Mutational analysis of an antibody Fv designed against an Lrp family regulator

The target is a DNA-binding transcriptional regulator of the Lrp family from Pseudomonadota, possibly represented here by a single domain.

Target sequence: MQAIFVQFKCRPGRAYAVADALVEGVEEISEVYSTSGQYDLLAKFYLAPDRDIGHFVTERLQTLDGVSDTFTTVAFKAFGRG

Starting Fv, heavy (HC) and light (LC) variable domains: VH: QVQLVQSGAEVKKPGASVKVSCKASGYTFIRHIMHWVRQAPGQGLEWIGKIYPKFGTAHFNQKFEDRATLTVDRSTSTVYMELSSLRSEDTAVYYCAKSLYGSMEYWGQGTTVTVSS VL: DIQMTQSPSSLSASVGDRVTITCRTSGNIEKDLAWYQQKPGKAPKLLIYNADNLEDAVPSRFSGSGSGTDYTLTISSLQPEDFATYYCQHYYGITQTFGGGTKVEIK

Predicted complex (target, then binder):
């Protein structure tokens, strides 16, 4: 399994609805947090090693109602507990 | 089909704690948020909190934040609600309810908790 | 927190009447609103979600409408089995709030 981290920018007032939609609609999710700063949510996903990350993000995440932008970080090596 | 089966009625004294269970079946348990709602005799519905079974984390109505605990046993598809420092005004029927994107699609049968001296 | 005002608190109507129940919120909830029916001694039953979507197996005489801060549940032709208490509920944000309820009595 490979890990990716996705930050979500949400329309005002929609962040918690998006978080709940992620949990209920996206089985690959392992963690989600509300965040301060430029983005409103940070989520971690585990994907199969051969999974098309770009397709997953565009088709499963960016299509959620209330999401205005995403930023994906692909994780290579874990140096701690995963 | 979807089924939420709650534990039986409880009678407690003031100051005690109660733990109510809600066993789920008929859906992918870890994918759906579980709510807890209570209803005092002759009163309306009052939201206690919700738990994310996948994560084991919970959010609460501020009124209950100091006294309520939600936990999950994923191996038995069961959620638990514990309410401590009970008072007579905690006498109510307690429901679990399965979320559908914020609404409460399926409800348990309810558990009567009576707090009396 | 968003406040909810449900009205009326009770009403009496005859079989066949059109019944409307309203729910007002202190701020825009973007149609994040559900309606429930509860009969005495029973758990609530979901009727309407997202303000205007009918839950599966709910009779078509029930409908929801509204946007922003004003929402309505309508029963187009009241039936004897519709004697119940009705609640609105918002799910905008992290917390959930129920309206005070409307008891519908059949004359």
């Amino acid at each position: 399994m490979q890990a990716i981290f996705v930050q979500f920018k949400c329309r005002p007032g929609r962040a918690y609805a998006v978080a709940d939609a992620l949990v209920e609609g996206v089985e690959e999710i392992s963690e989600v947090y509300s965040t301060s700063g430029q983005y409103d949510l940070l989520a971690k996903f585990y994907l199969a090693p051969d999974r098309d990350i770009g397709h997953f993000v565009t088709e499963r995440l960016q299509t959620l109602d209330g999401v205005s932008d995403t930023f994906t970080t692909v994780a290579f090596k874990a140096f701690g507990r995963g | 089909q979807v089924q939420l089966v709650q534990s039986g009625a409880e009678v407690k004294k003031p100051g005690a704690s109660v733990k109510v269970s809600c066993k789920a079946s008929g859906y992918t348990f870890i994918r759906h948020i579980m709510h807890w709602v209570r209803q005092a005799p002759g009163q309306g519905l009052e939201w206690i909190g919700k738990i994310y079974p996948k994560f084991g984390t919970a959010h609460f109505n501020q009124k209950f934040e100091d006294r309520a605990t939600l936990t999950v046993d994923r191996s038995t598809s069961t959620v638990y609600m514990e309410l401590s420092s009970l008072r007579s005004e905690d006498t109510a029927v307690y429901y679990c309810a399965k979320s559908l994107y914020g609404s409460m699609e399926y409800w348990g049968q309810g558990t009567t908790v009576t707090v009396s001296s | 927190d968003i406040q909810m005002t449900q009205s009326p608190s009770s009403l009496s109507a005859s079989v066949g009447d059109r019944v409307t129940i309203t729910c007002r919120t202190s701020g825009n909830i973007e149609k994040d609103l559900a309606w429930y029916q509860q009969k005495p001694g029973k758990a609530p039953k979901l009727l309407i979600y997202n303000a205007d979507n009918l839950e599966d197996a709910v009779p078509s005489r029930f409908s929801g409408s509204g946007s922003g801060t004003d929402y309505t549940l309508t029963i187009s032709s009241l039936q004897p089995e519709d004697f119940a208490t009705y609640y609105c509920q918002h799910y905008y944000g992290i917390t959930q709030t129920f309206g005070g309820g409307t008891k519908v009595e059949i004359k």

Numbering is sequential along each chain, and residues without an HC or LC label belong to the target. The site comprises a helix bearing Arg14, Tyr16, Asp20, Val23 and Glu24, the flanking loops (Arg11 to Gly13 and Val26 to Ile29), and a strand from Ser30 to Val32. All structures and effects on binding are computed predictions, not measurements. The starting Fv serves as the first working design.

1. The first design carries HC Y101L in CDR-H3, where the tyrosine lies against Glu24 and shares a backbone hydrogen bond with it. The mutation is predicted to be neutral and is not retained. Leucine keeps the hydrogen bond and rests on Ala21 instead, suggesting that the aromatic ring is dispensable.

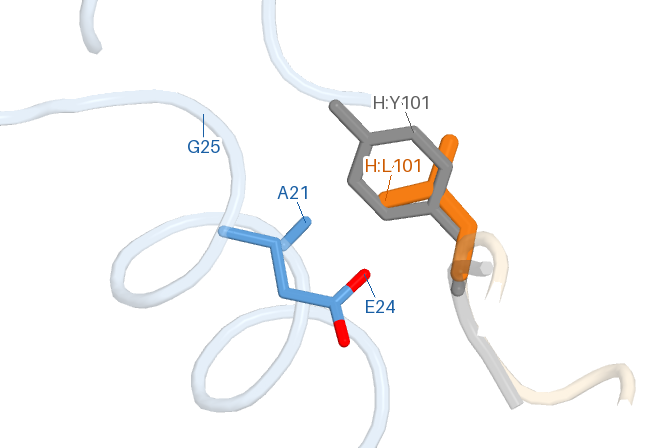
HC Y101L, with the old side chain in gray, the new one in orange, and target residues Ala21, Glu24 and Gly25 in blue. These views use one predicted model apiece and draw its polar contacts as dashes; only those that persist from model to model count as bonds in the text.

2. HC R31Y, K50F and Y101I are combined. HC Arg31 hydrogen-bonds to the Glu24 backbone, HC Lys50 forms a salt bridge with Asp20, and HC Tyr101 contacts Glu24. Predicted affinity decreases sharply, and the design is set aside. The Fv cannot be placed reliably, so its new contacts are unknown. Removing two positive charges opposite an acidic surface is a plausible cause.

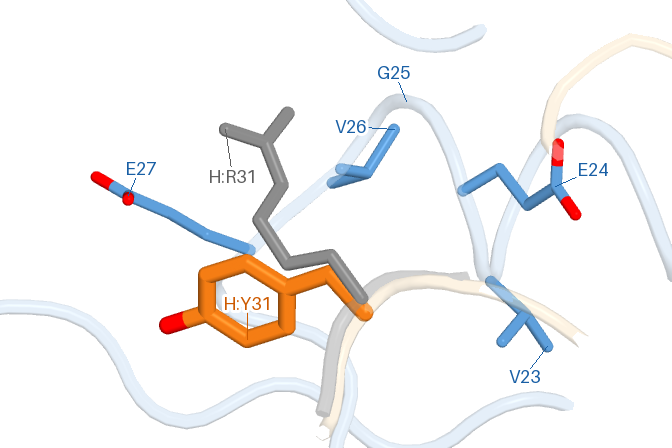
HC R31Y, superimposed on the working design's pose, beside target residues Val23 to Glu27.

3. HC K54F replaces a CDR-H2 lysine that hydrogen-bonds to the backbone of Glu27 and Ile29 and leans on Ile29. The modelled interface deteriorates greatly, so lysine stays. No dependable binding geometry emerges, perhaps because phenylalanine cannot donate hydrogen bonds to the loop's carbonyl groups.

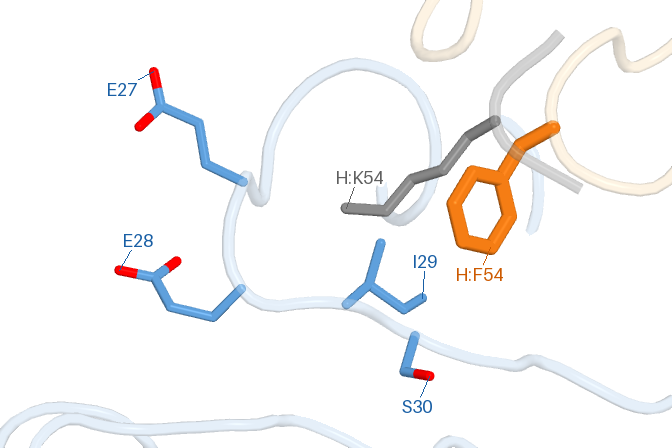
HC K54F beside target residues Glu27 to Ser30.

4. The next design joins HC R31L, F55Y and S99H. HC Arg31 and HC Ser99 both hydrogen-bond to Glu24, while HC Phe55 covers Val23, Ser30 and Val32. The combination is predicted to be strongly deleterious and is discarded. Its placement is uncertain. Disturbed bonding around Glu24 or the added hydroxyl at HC 55 could contribute, but their effects cannot be separated.

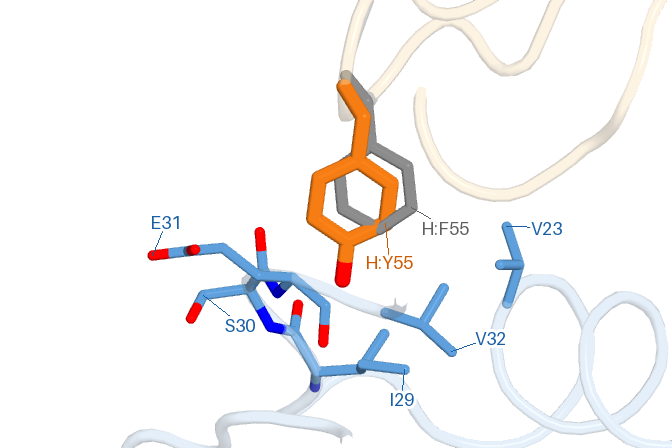
HC F55Y, superimposed on the working design's pose, with target residues Val23 and Ile29 to Val32.

5. HC Y52N alters a CDR-H2 tyrosine that hydrogen-bonds to Asp20 and lies across Asp20 and Val23. A large decrease in predicted affinity follows, and tyrosine is kept. The complex is too uncertain to assign contacts. Asparagine can form hydrogen bonds, but probably lacks the reach and nonpolar surface to engage both residues.

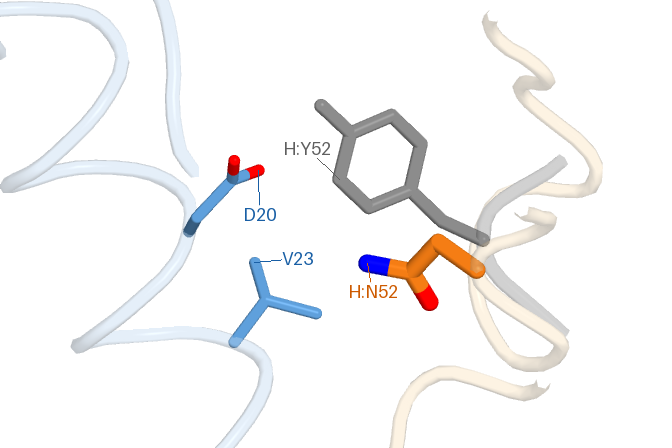
HC Y52N with target residues Asp20 and Val23.

6. LC E30D shortens a CDR-L1 glutamate that forms salt bridges with Arg11 and Arg14. Predicted affinity is essentially unchanged, and the working design stands. Aspartate pairs only with Arg14, which implies that the bridge to Arg11 adds little.

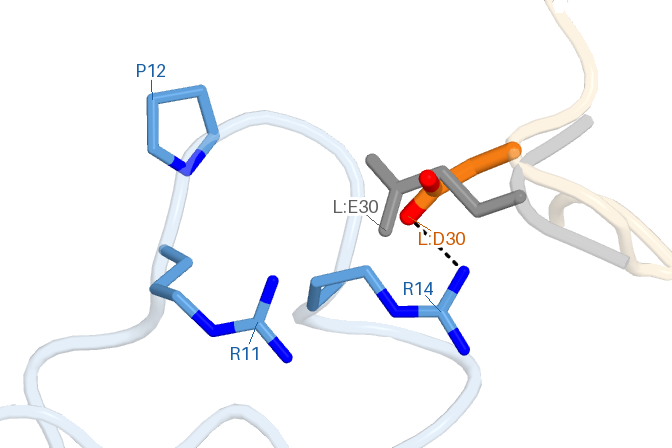
LC E30D with target residues Arg11, Pro12 and Arg14.

7. HC R31K, Y52F and Y101V together change two partners of Glu24 and the tyrosine that spans Asp20 and Val23. The modelled interface deteriorates severely, and none of the mutations is kept. The Fv has no well-defined position on the target. Loss of the hydroxyl that bonds to Asp20 may matter, although this design does not isolate it.

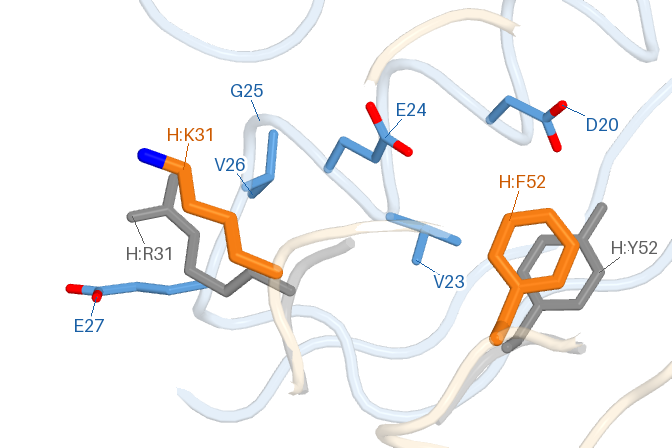
HC R31K and Y52F, superimposed on the working design's pose, with target residues Asp20 and Val23 to Glu27.

8. HC K50Y and F55T are introduced with LC D32Q. The original residues respectively pair with Asp20, cover the patch around Val23, and form a salt bridge with Arg14. This set is predicted to be highly deleterious and is dropped. New contacts cannot be read with confidence, but giving up both charge pairs and an aromatic surface at once could account for the decline.

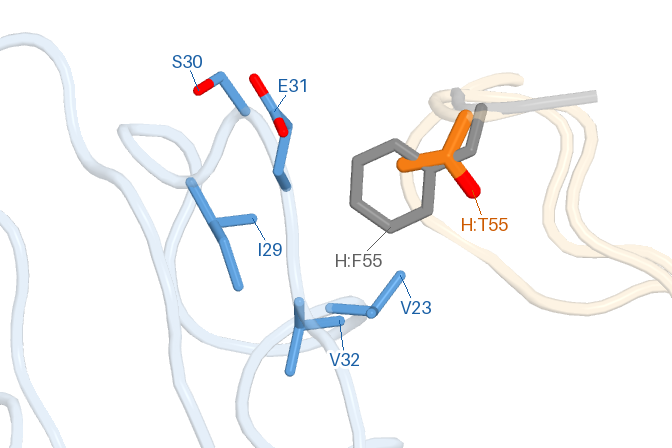
HC F55T, superimposed on the working design's pose, with target residues Val23 and Ile29 to Val32.

9. LC E30R reverses the charge of the glutamate paired with Arg11 and Arg14. Predicted affinity decreases, so glutamate remains. The new arginine lies against Arg14 and brings its positive charge near Arg11, making repulsion the likely explanation.

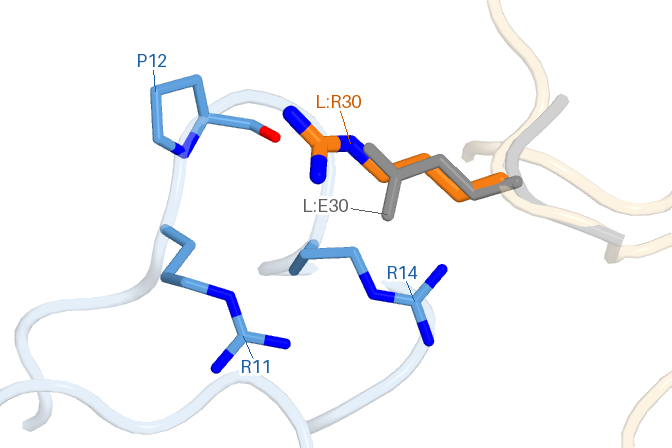
LC E30R with target residues Arg11, Pro12 and Arg14.

10. HC H32K is combined with LC K31H and Y92F. HC His32 only grazes Glu24, LC Lys31 has no consistent partner, and LC Tyr92 rests on Gly13 and Arg14. The modelled interface improves, and all three mutations enter the working design. HC Lys32 now lies against Glu24, LC His31 brushes Asp65, and LC Phe92 preserves the tyrosine's contacts. Elsewhere, HC Arg31 gains contact with Glu27 and HC Phe55 loses Val32. An added positive charge beside Glu24 may help, but no single mutation can be credited.

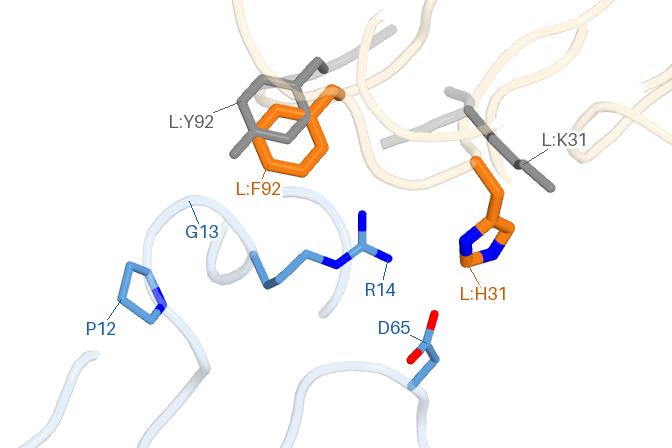
LC Y92F and K31H with target residues Pro12, Gly13, Arg14 and Asp65.

11. HC I33W and F55D are made alongside LC G93Y. HC Ile33 sits against Asp20 and Glu24, with a backbone hydrogen bond to the latter. HC Phe55 covers Val23 and Ser30, and LC Gly93 skims Gly13 and Tyr16. Predicted affinity decreases steeply, and the design is not carried forward. No reliable arrangement is found. Crowding by the larger rings, or a carboxylate beside nonpolar Val23, may be responsible.

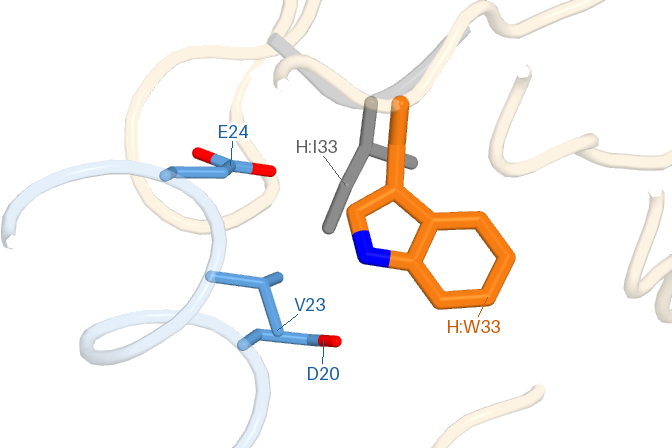
HC I33W with target residues Asp20, Val23 and Glu24.

12. HC Y52I substitutes a branched aliphatic side chain for the tyrosine on Asp20 and Val23. The mutation is predicted to be strongly deleterious and is rejected. Isoleucine still meets Val23 but loses Asp20 entirely, while HC Lys54 no longer leans on Ile29 and HC Arg31 gains a hydrogen bond to the Gly25 backbone. Together with HC Y52N, this suggests that the position needs tyrosine's combination of reach, packing and hydrogen bonding.

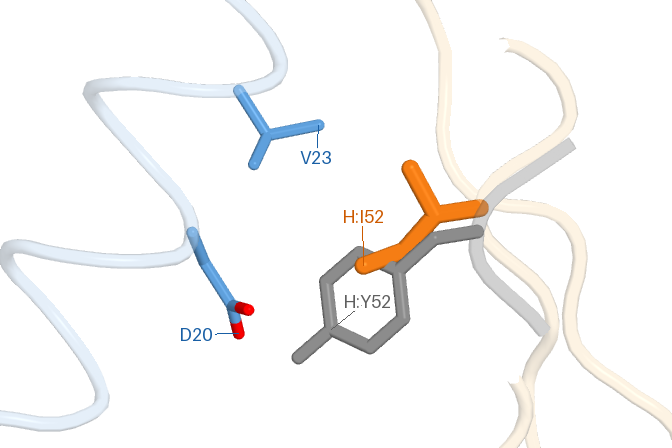
HC Y52I with target residues Asp20 and Val23.

13. LC D32R replaces the aspartate that forms a salt bridge with Arg14. The modelled interface deteriorates, and aspartate is retained. The two arginines now lie close together, and LC Glu30 loses its packing against Arg14. Trading attraction for repulsion apparently outweighs the contacts that HC gains with Glu24 and Val32.

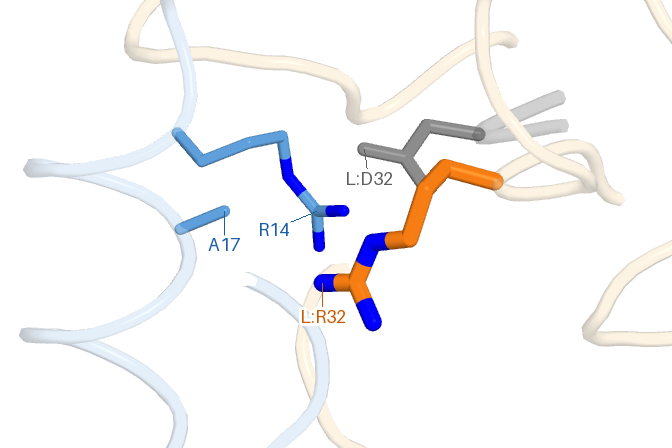
LC D32R with target residues Arg14 and Ala17.

14. LC E30L removes a carboxylate that pairs with Arg11 and Arg14 but, in the working design, also lies near acidic Asp65. The change is predicted to be neutral and is not adopted. Leucine settles against Gly13 and Arg14, while LC Phe92 loses contact with Arg14. New packing and relief of repulsion may offset the lost salt bridges, or those bridges may simply contribute little.

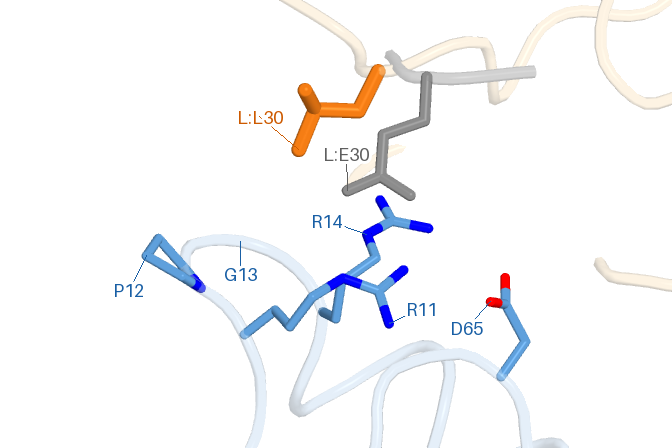
LC E30L with target residues Arg11 to Arg14 and Asp65.

15. HC S99N exchanges the CDR-H3 serine that hydrogen-bonds to Glu24 for a longer polar residue. The mutation is predicted to be beneficial and joins the working design. Asparagine also bonds to Glu24. Meanwhile LC Glu30 is no longer close to Asp65, HC Arg31 loses Glu27, and LC Phe92 loses Arg14. The amide may offer better bonding geometry, but the contacts alone do not explain the gain.

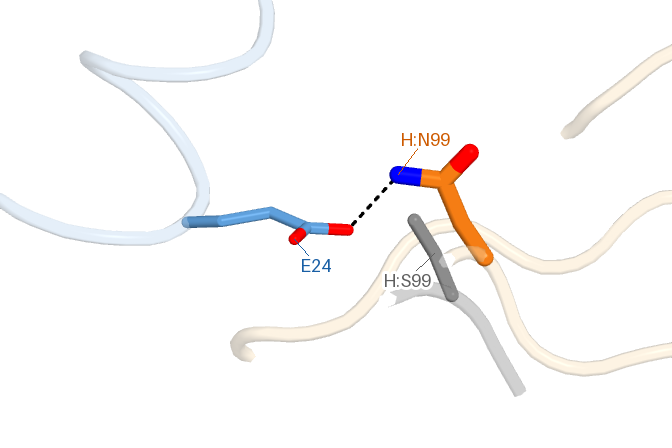
HC S99N with target residue Glu24.

The best design overall carries HC H32K and S99N with LC K31H and Y92F. Its interface is modelled with confidence, and its predicted affinity is far above that of the starting Fv.

Final design: VH: QVQLVQSGAEVKKPGASVKVSCKASGYTFIRKIMHWVRQAPGQGLEWIGKIYPKFGTAHFNQKFEDRATLTVDRSTSTVYMELSSLRSEDTAVYYCAKNLYGSMEYWGQGTTVTVSS VL: DIQMTQSPSSLSASVGDRVTITCRTSGNIEHDLAWYQQKPGKAPKLLIYNADNLEDAVPSRFSGSGSGTDYTLTISSLQPEDFATYYCQHYFGITQTFGGGTKVEIK

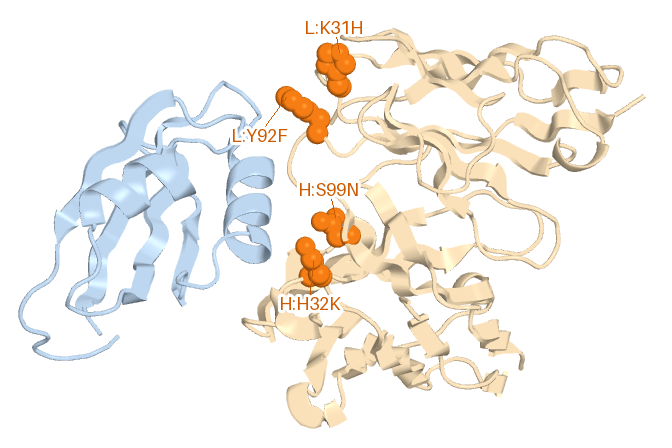
The final complex, with the target in pale blue, the Fv in pale orange, and side chains that differ from the start as orange spheres.

The predictions favor a binder that meets the acidic part of the helix with positive charges and hydrogen-bond donors. Asp20 is served by HC Lys50 and HC Tyr52, and Glu24 by HC Arg31, Lys32 and Asn99, with HC Ile33 packed against both acids. HC Lys54 bonds to the following loop, and HC Phe55 supplies a ring over Val23 and Ser30. Single mutations support tyrosine at HC 52, lysine at HC 54 and asparagine at HC 99, whereas the other preferences rest on contacts and combined changes.

At the basic end of the site, the predictions favor aspartate at LC 32 opposite Arg14, with nonpolar LC Phe92 and LC Ile94 covering Gly13 and Tyr16. There is latitude at LC 30, which accepts glutamate, aspartate or leucine, and at HC 101, which accepts tyrosine or leucine. The predictions argue against positive charge at LC 30 or 32, against removing the donors at HC 52 or 54, and against replacing several established contacts around Asp20, Val23 and Glu24 at once.